An arginine, charged at its tip and greasy along its stem, stands on the helical face of this site, near phenylalanines, serines and an isoleucine. The target is the N-terminal Ras-GEF domain of the Son of sevenless homolog from Caenorhabditis elegans.

Target sequence: GIPVIKCGTVLKLIERLTYHSYTDSKYILTFLISYRSFCTPNDLFSLLLERFNIPTPKKLQQPKQGGGPLAGRYDTVQSHGLSAISSSSCINPLCEQKFRKEFQQPIQLRVLSVINQWVKLHWYDFQCDPVLLDALELFLNRCCDPREGLSKQHKKFCKTILALIEKRV

The starting minibinder, 73 residues long: MEEKYPYLLDENGEIEYFFLYIADLYYKKIKKAKKKAKSDSDETKQKIYRKVDKEVNAELRKKSGGKIKGYDN

Modelled complex:
Amino acid sequence: GIPVIKCGTVLKLIERLTYHSYTDSKYILTFLISYRSFCTPNDLFSLLLERFNIPTPKKLQQPKQGGGPLAGRYDTVQSHGLSAISSSSCINPLCEQKFRKEFQQPIQLRVLSVINQWVKLHWYDFQCDPVLLDALELFLNRCCDPREGLSKQHKKFCKTILALIEKRV
Amino acid sequence: MEEKYPYLLDENGEIEYFFLYIADLYYKKIKKAKKKAKSDSDETKQKIYRKVDKEVNAELRKKSGGKIKGYDN
């Protein structure tokens, strides 16, 4: 028989897709080839954006409004490291800066790496779905907005992906 | 299996057999399609992936009695 899909299996697969500390290009390729058997391109995009928008510890101490199932999830290895930030008193700038540098920024770059491969080798998902393509372009353009405060590396990567999209269109 | 793919383990330390099962179906058909291909360009790869997507999803719908429907364009 066919293995049973568990409720959180897709979330675990996407979490591993965007690990901050581990790069597995073969895993990324395999996921992008096969994911349509268990989720839609729109589901994948939404979940990747949730990973991209991982909140800081300061925001995690406030009652959350909105945010999907991946908003507070960290890699298994990262979860142990987050205890060093201190859950109850982690609102100072040093803890926030360390979290941003060690967890948030690397995860965001991994998300962009997945999106890059997605556009490069699986363009048909966007070609067949103009609403999804519009959403992707809006997201990438927002990342390039100086008001978002993303690093030079993030902005350069987003511009590279936008250039690839223009070449495809 | 666990020794090769520690990052594919679930919260109980078990291998993500669902994903491996799906990946195996895809790669078997991709290997077959690549033998017929005249090019390994990105465009040829995308045509193969799209065709295999349809074939795997049709197979899964049949084998699962419709419980796994898939998404193919």
């Amino acid at each position: 028989g066919i293995p049973v899909i568990k409720c959180g299996t897709v979330l675990k697969l996407i979490e591993r897709l965007t690990y901050h500390s581990y790069t597995d290009s073969k895993y990324i390729l395999t996921f992008l080839i096969s994911y349509r058997s268990f989720c839609t391109p729109n589901d994948l995009f939404s979940l990747l954006l949730e990973r991209f928008n991982i909140p800081t510890p300061k925001k995690l101490q406030q009652p959350k409004q909105g945010g999907g199932p991946l908003a507070g999830r960290y890699d298994t290895v990262q979860s142990h490291g987050l205890s060093a930030i201190s859950s109850s008193s982690c609102i100072n700038p040093l803890c926030e800066q360390k979290f941003r540098k060690e967890f948030q920024q690397p995860i965001q770059l991994r998300v962009l790496s997945v999106i890059n491969q997605w556009v490069k080798l699986h363009w048909y998902d966007f070609q067949c779905d103009p609403v999804l393509l519009d959403a992707l372009e809006l997201f990438l353009n927002r990342c390039c907005d100086p008001r978002e405060g993303l690093s030079k590396q993030h902005k350069k990567f987003c511009k590279t992906i936008l250039a690839l999209i223009e070449k495809r269109v | 299996m666990e020794e090769k793919y520690p990052y594919l383990l679930d919260e109980n330390g078990e291998i993500e057999y669902f994903f491996l099962y799906i990946a195996d179906l895809y790669y078997k058909k991709i290997k077959k399609a690549k033998k017929k291909a005249k090019s390994d360009s990105d465009e040829t790869k995308q045509k193969i992936y799209r065709k295999v997507d349809k074939e795997v999803n049709a197979e899964l719908r049949k084998k699962s009695g419709g419980k796994i429907k898939g998404y193919d364009n």

Every structure here is predicted, and every change in binding is computed rather than measured. Each variant is built on the best design so far, the incumbent, and compared with it. Mutations always belong to the binder.

## Variant 1

Q: Binder Asp53, in helix 2, forms a salt bridge with that arginine, target Arg36. What does Tyr26His/Asp42Glu/Asp53Asn do?

A: Computed binding goes up, and this becomes the incumbent. His26, in helix 1, keeps the tyrosine's contacts with target Ile33 and Ser34 and its hydrogen bond to Ser37. Neutral Asn53 lies against Arg36 without the salt bridge, and Glu42 eases away from target Leu121. These contacts leave the gain unexplained.

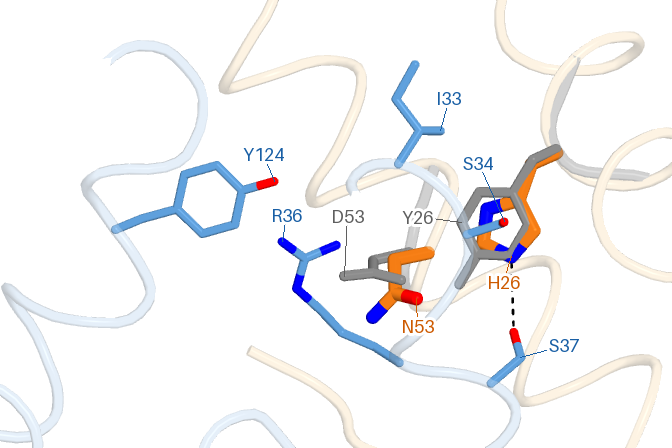
Tyr26His/Asp53Asn near target Ile33, Ser34, Arg36 and Ser37, with old side chains gray, new ones orange and target residues blue. Throughout, dashed lines are the polar contacts of just the one model drawn; the discussion ignores those that don't recur across predictions.

## Variant 2

Q: What if two charges turn hydrophobic, as in Glu16Phe/Lys63Ile?

A: Computed binding goes down. Position 16, in strand 2, trades a salt bridge with target Arg16 for packing against target Arg16 and Tyr27. Ile63 meets target Ile2 as the lysine did. Binder His26 also loses its hydrogen bond, so the cost may lie in polar contacts.

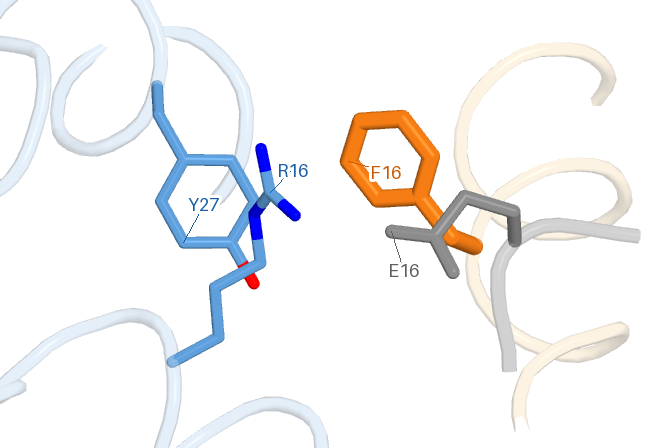
Glu16Phe beside target Arg16 and Tyr27.

## Variant 3

Q: How do the binder's loops take Phe18Pro/Lys38Gly?

A: Down goes computed binding. Phe18 spreads across target Pro3, Ile5, Thr9 and Phe38, whereas proline reaches only Pro3. Binder position 38 has no lasting contact either way, making the missing ring the likelier cause.

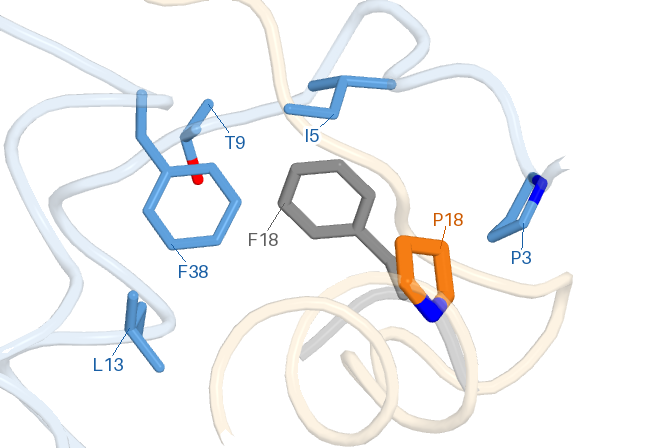
Phe18Pro with target Pro3, Ile5, Thr9 and Phe38.

## Variant 4

Q: Ala23Asn/Ser64Met enlarges a small residue in each helix. What follows?

A: Computed binding goes down sharply. Ala23 only grazes target Thr30 and Ser34; asparagine presses on the first and hydrogen-bonds to the second, while Met64 settles against target Ile2. Added contacts guarantee nothing: perhaps helix 1 lies too close to the target to accept more bulk here.

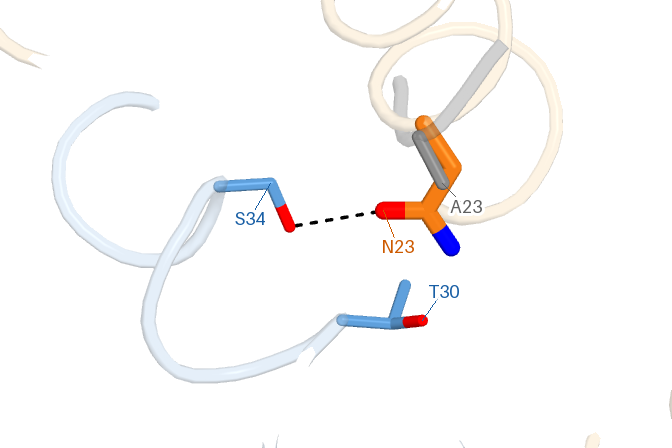
Ala23Asn next to target Thr30 and Ser34.

## Variant 5

Q: Where does Tyr7Val/Leu9Tyr/Asn73Leu lead?

A: It sends computed binding down. In strand 1, position 7 stays off the target and Tyr9 merely brushes target Lys6. At the binder's tail, leucine rests on target Tyr124 and Cys128 but cannot replace the asparagine's hydrogen bond to Asp125, a plausible part of the loss.

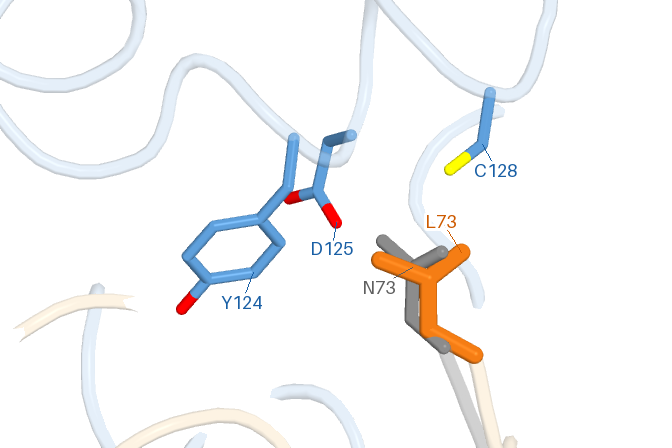
Asn73Leu with target Tyr124, Asp125 and Cys128.

## Variant 6

Q: Leu20Gln/Lys34Leu alters two helix 1 positions that lack stable target contacts. What would you expect?

A: Computed binding goes up, giving a new incumbent. Neither new side chain engages the target, but the binder shifts. Its Tyr17 now makes a backbone-to-backbone hydrogen bond with target Gly8 and leans on Val10, while its Glu16 leaves target Arg16 for Gly8. The benefit seems indirect, and neither mutation can be credited alone.

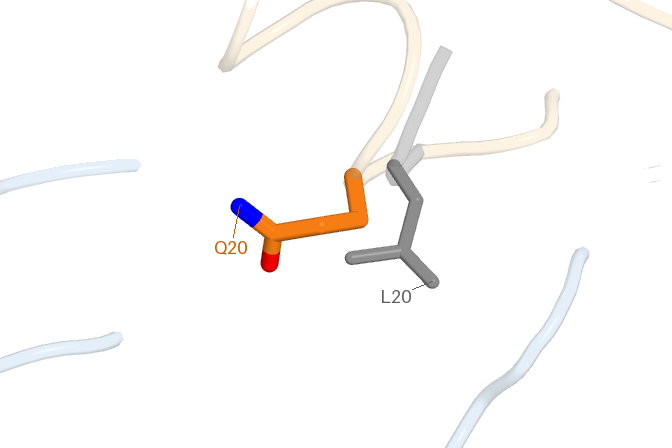
Leu20Gln, with no target residue near enough to draw.

## Variant 7

Q: How does Asp10Ile/Lys45Arg/Lys63Ile compare?

A: Computed binding goes down. None of the old residues holds the target; now Ile10 skims target Ile5 and Thr9, Ile63 meets target Ile2, and Arg45 stays clear. The binder moves and its Tyr17 loses target Gly8 and Val10, which may outweigh those additions.

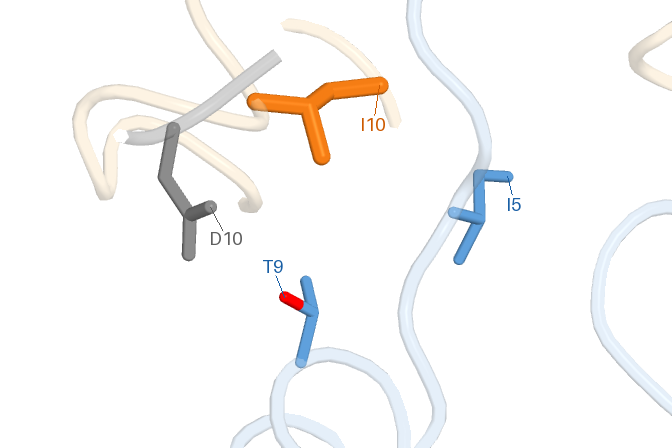
Asp10Ile near target Ile5 and Thr9, with the old binder overlaid on the new pose.

## Variant 8

Q: What comes of the bigger side chains in Ala23Tyr/Tyr71Trp?

A: Computed binding goes far down. Trp71, in the binder's tail loop, preserves the contacts with target Arg36, Thr40 and Pro41. Tyr23 puts a ring against target Thr30 and Ser34, and the binder shifts, losing its Tyr17 contacts with target Gly8 and Val10. Crowding at position 23 is again a suspect, though not isolated.

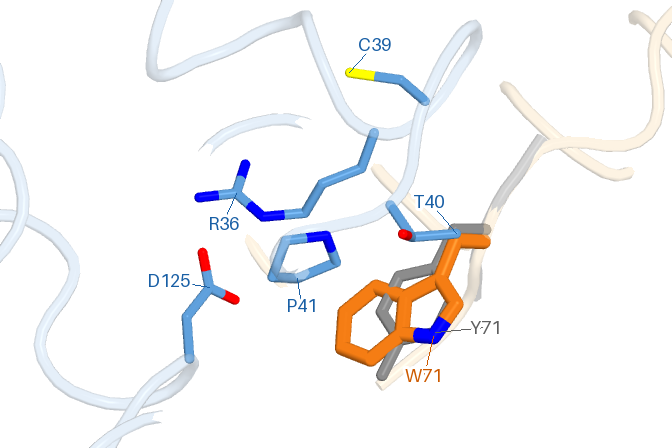
Tyr71Trp among target Arg36, Thr40, Pro41 and Asp125.

## Variant 9

Q: Proline returns to position 18 in Tyr7Asp/Phe18Pro. What happens on this incumbent?

A: Computed binding holds about level. Position 7 remains out of contact. Phe18 now lies on target Lys6 and Cys7, which proline hardly reaches, but binder Gln20 gains a backbone hydrogen bond to Lys6. The ring probably matters less here than in its earlier, more hydrophobic setting.

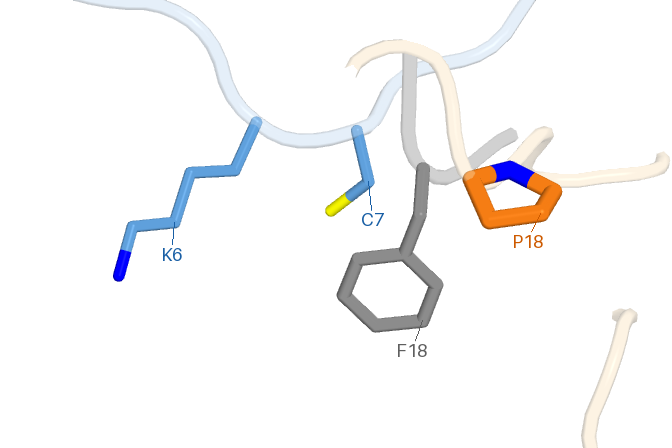
Phe18Pro beside target Lys6 and Cys7.

## Variant 10

Q: And with a third mutation, Tyr7Asp/Glu16Ile/Phe18Pro?

A: Again, computed binding scarcely moves. Asp7 and Pro18 behave as before, and Ile16 touches target Cys7 as well as the glutamate's partner, Gly8. With its salt bridge already gone, position 16 apparently needs no charge. The incumbent stays.

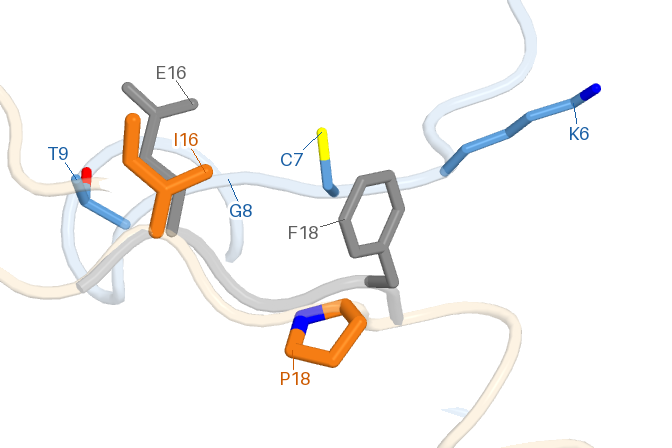
Glu16Ile/Phe18Pro along target Lys6, Cys7, Gly8 and Thr9.

## Variant 11

Q: What does Tyr27Leu/Lys31Glu do in helix 1?

A: Computed binding goes up slightly, and both mutations are carried forward. Binder Tyr27 touches target Thr30 and Ile33; leucine keeps only Ile33, a natural aliphatic partner. Binder position 31 stays out of contact. Elsewhere, binder Ile22 gains target Phe38 and binder Asn73 gains target Tyr124, which may account for the small edge.

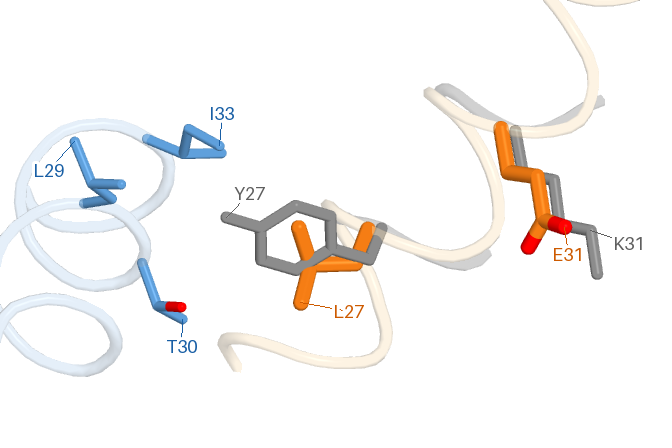
Tyr27Leu/Lys31Glu with target Leu29, Thr30 and Ile33.

## Variant 12

Q: Tyr17Ser/Asn53Glu removes a ring and adds an acid. Which way does it go?

A: Computed binding goes down steeply. Glu53 adds a salt bridge to the packing on target Arg36. Ser17, however, gives up target Val10, Phe38 and the backbone bond to Gly8, and the pose changes. Serine has the same backbone groups, so the ring presumably holds strand 2 where that bond can form.

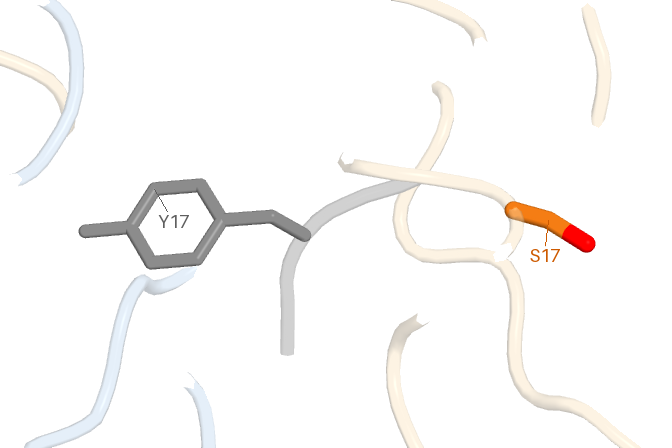
Tyr17Ser, with the old binder overlaid on the new pose and no target residue close enough to show.

## Variant 13

Q: How does helix 2 respond to Gln46Val/Asn57Asp?

A: The pair takes computed binding down. Valine retains the glutamine's contact with target Tyr124, but Asp57 loses the hydrogen bond to target Ser37, possibly because a carboxylate cannot donate one as an amide can. Binder Asn53 and Tyr71 also stop packing against target Arg36.

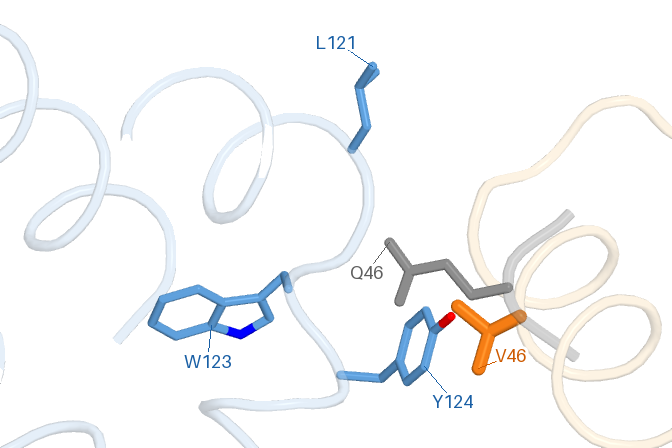
Gln46Val near target Leu121, Trp123 and Tyr124.

## Variant 14

Q: Suppose two helix 1 rings become flexible chains, in Phe19Met/His26Gln?

A: Computed binding goes down. Phe19 nestles among target Leu13, Tyr27, Thr30, Phe31 and Phe38, and methionine misses Phe38. Gln26 touches target Ile33 instead of Ser34 and drops the hydrogen bond to Ser37. Either a less filled aromatic pocket or the lost bond could be responsible.

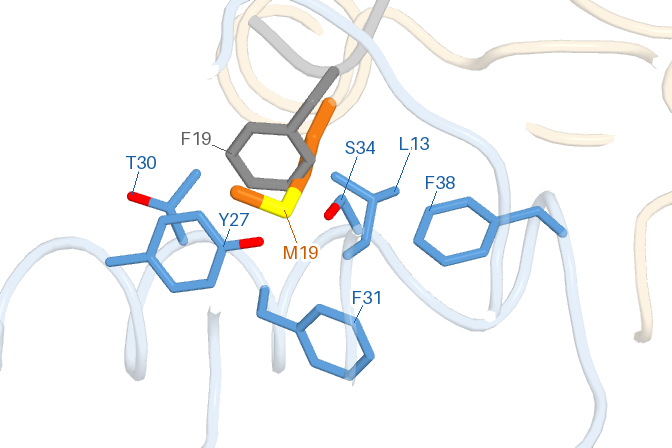
Phe19Met among target Leu13, Tyr27, Thr30, Phe31 and Phe38.

## Variant 15

Q: What is the effect of replacing two helical lysines, Lys32Glu/Lys45Ile?

A: Computed binding is essentially unchanged, and neither mutation is kept. Both positions lack lasting contacts before and after. Salt bridges appear elsewhere, to target Lys6 and Arg168, while binder Asn73 releases target Tyr124 and Asp125; these changes may cancel.

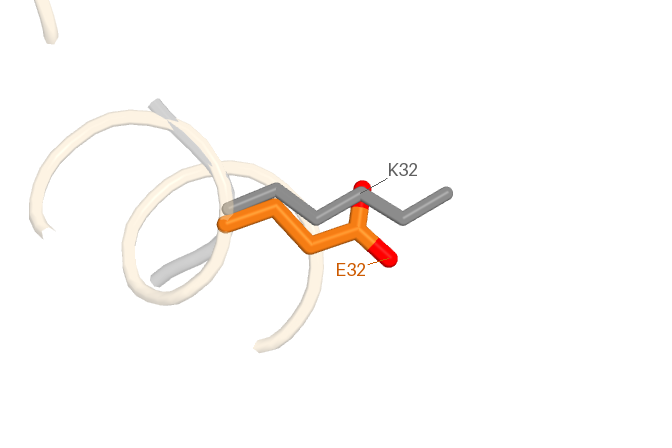
Lys32Glu, with no target residue within drawing range.

## Variant 16

Q: What about two tryptophans, Leu8Trp/Gln46Trp?

A: With these, computed binding goes down. Position 8 leaves target Cys7 for Glu15, Tyr19, His80 and Gly81. Trp46 keeps target Tyr124 and adds Trp123, Arg168 and a hydrogen bond to the Leu121 backbone. But the binder moves and strand 2 loses target Gly8, perhaps the more valuable contact.

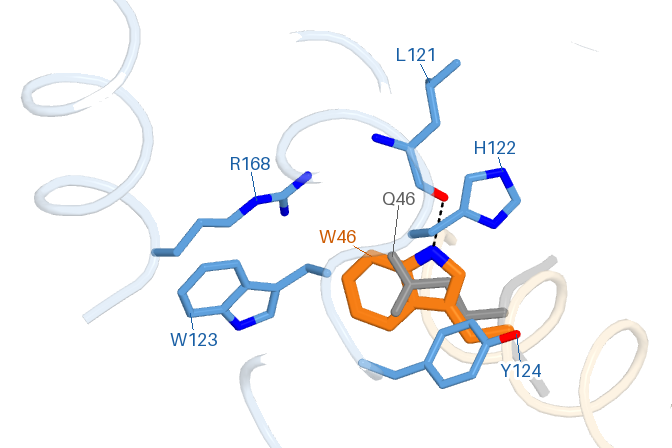
Gln46Trp with target Leu121, Trp123, Tyr124 and Arg168.

## Variant 17

Q: Leu60Tyr/Tyr71Asp adds one tyrosine and removes another. What is the result?

A: Computed binding goes down a long way. Tyr60, in helix 2, sits closer against target Ser37 than leucine does. Asp71 keeps the backbone bond to target Arg36 but loses Thr40 and brings its negative charge near target Asp125. Repulsion is a likely contributor.

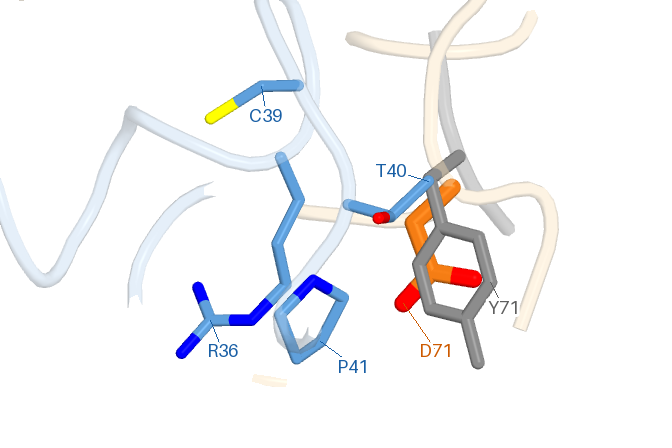
Tyr71Asp beside target Arg36, Cys39, Thr40 and Pro41.

## Variant 18

Q: How do the neutral replacements in Tyr17Thr/Tyr71Gln fare?

A: Computed binding goes down. Thr17 abandons target Gly8, Val10 and Phe38 and only brushes Pro3. Gln71 keeps its backbone bond to target Arg36 but no longer packs against that residue. Both losses suggest that the rings matter, though their shares cannot be separated.

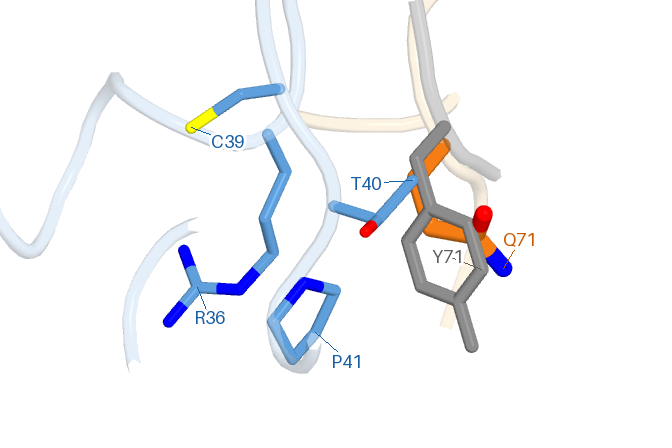
Tyr71Gln beside target Arg36, Cys39, Thr40 and Pro41.

## What the target wants

The best design is variant 11, carrying Leu20Gln/Tyr26His/Tyr27Leu/Lys31Glu/Lys34Leu/Asp42Glu/Asp53Asn. Its computed binding is far above that of the start, and its interface is predicted with confidence.

Final sequence: MEEKYPYLLDENGEIEYFFQYIADLHLKKIEKALKKAKSDSEETKQKIYRKVNKEVNAELRKKSGGKIKGYDN

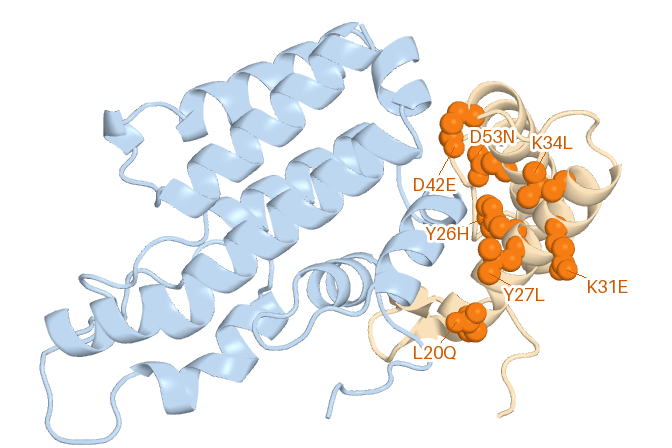
The final complex, target pale blue and binder pale orange, with side chains that differ from the start as orange spheres.

Because mutations come in groups, preferences at single positions are inferences. The predictions favor three aromatic anchors on the binder: Phe19 in the pocket around target Phe31 and Phe38; Tyr17 on target Val10 and Phe38, with its backbone bonded to Gly8; and Tyr71 across target Arg36, Thr40 and Pro41.

Around these they favor hydrogen-bonding side chains, with binder His26 and Asn57 serving target Ser37 and binder Asn73 serving target Asp125. Binder Leu27 suits target Ile33, and binder Gln46, Tyr49 and Arg50 gather on target Tyr124. For target Arg36, packing against a neutral asparagine at binder position 53 appears sufficient.

The predictions disfavor enlarging binder Ala23, putting small polar residues at position 17 or an acid at position 71, and adding bulky contacts that come at the price of pulling strand 2 off target Gly8.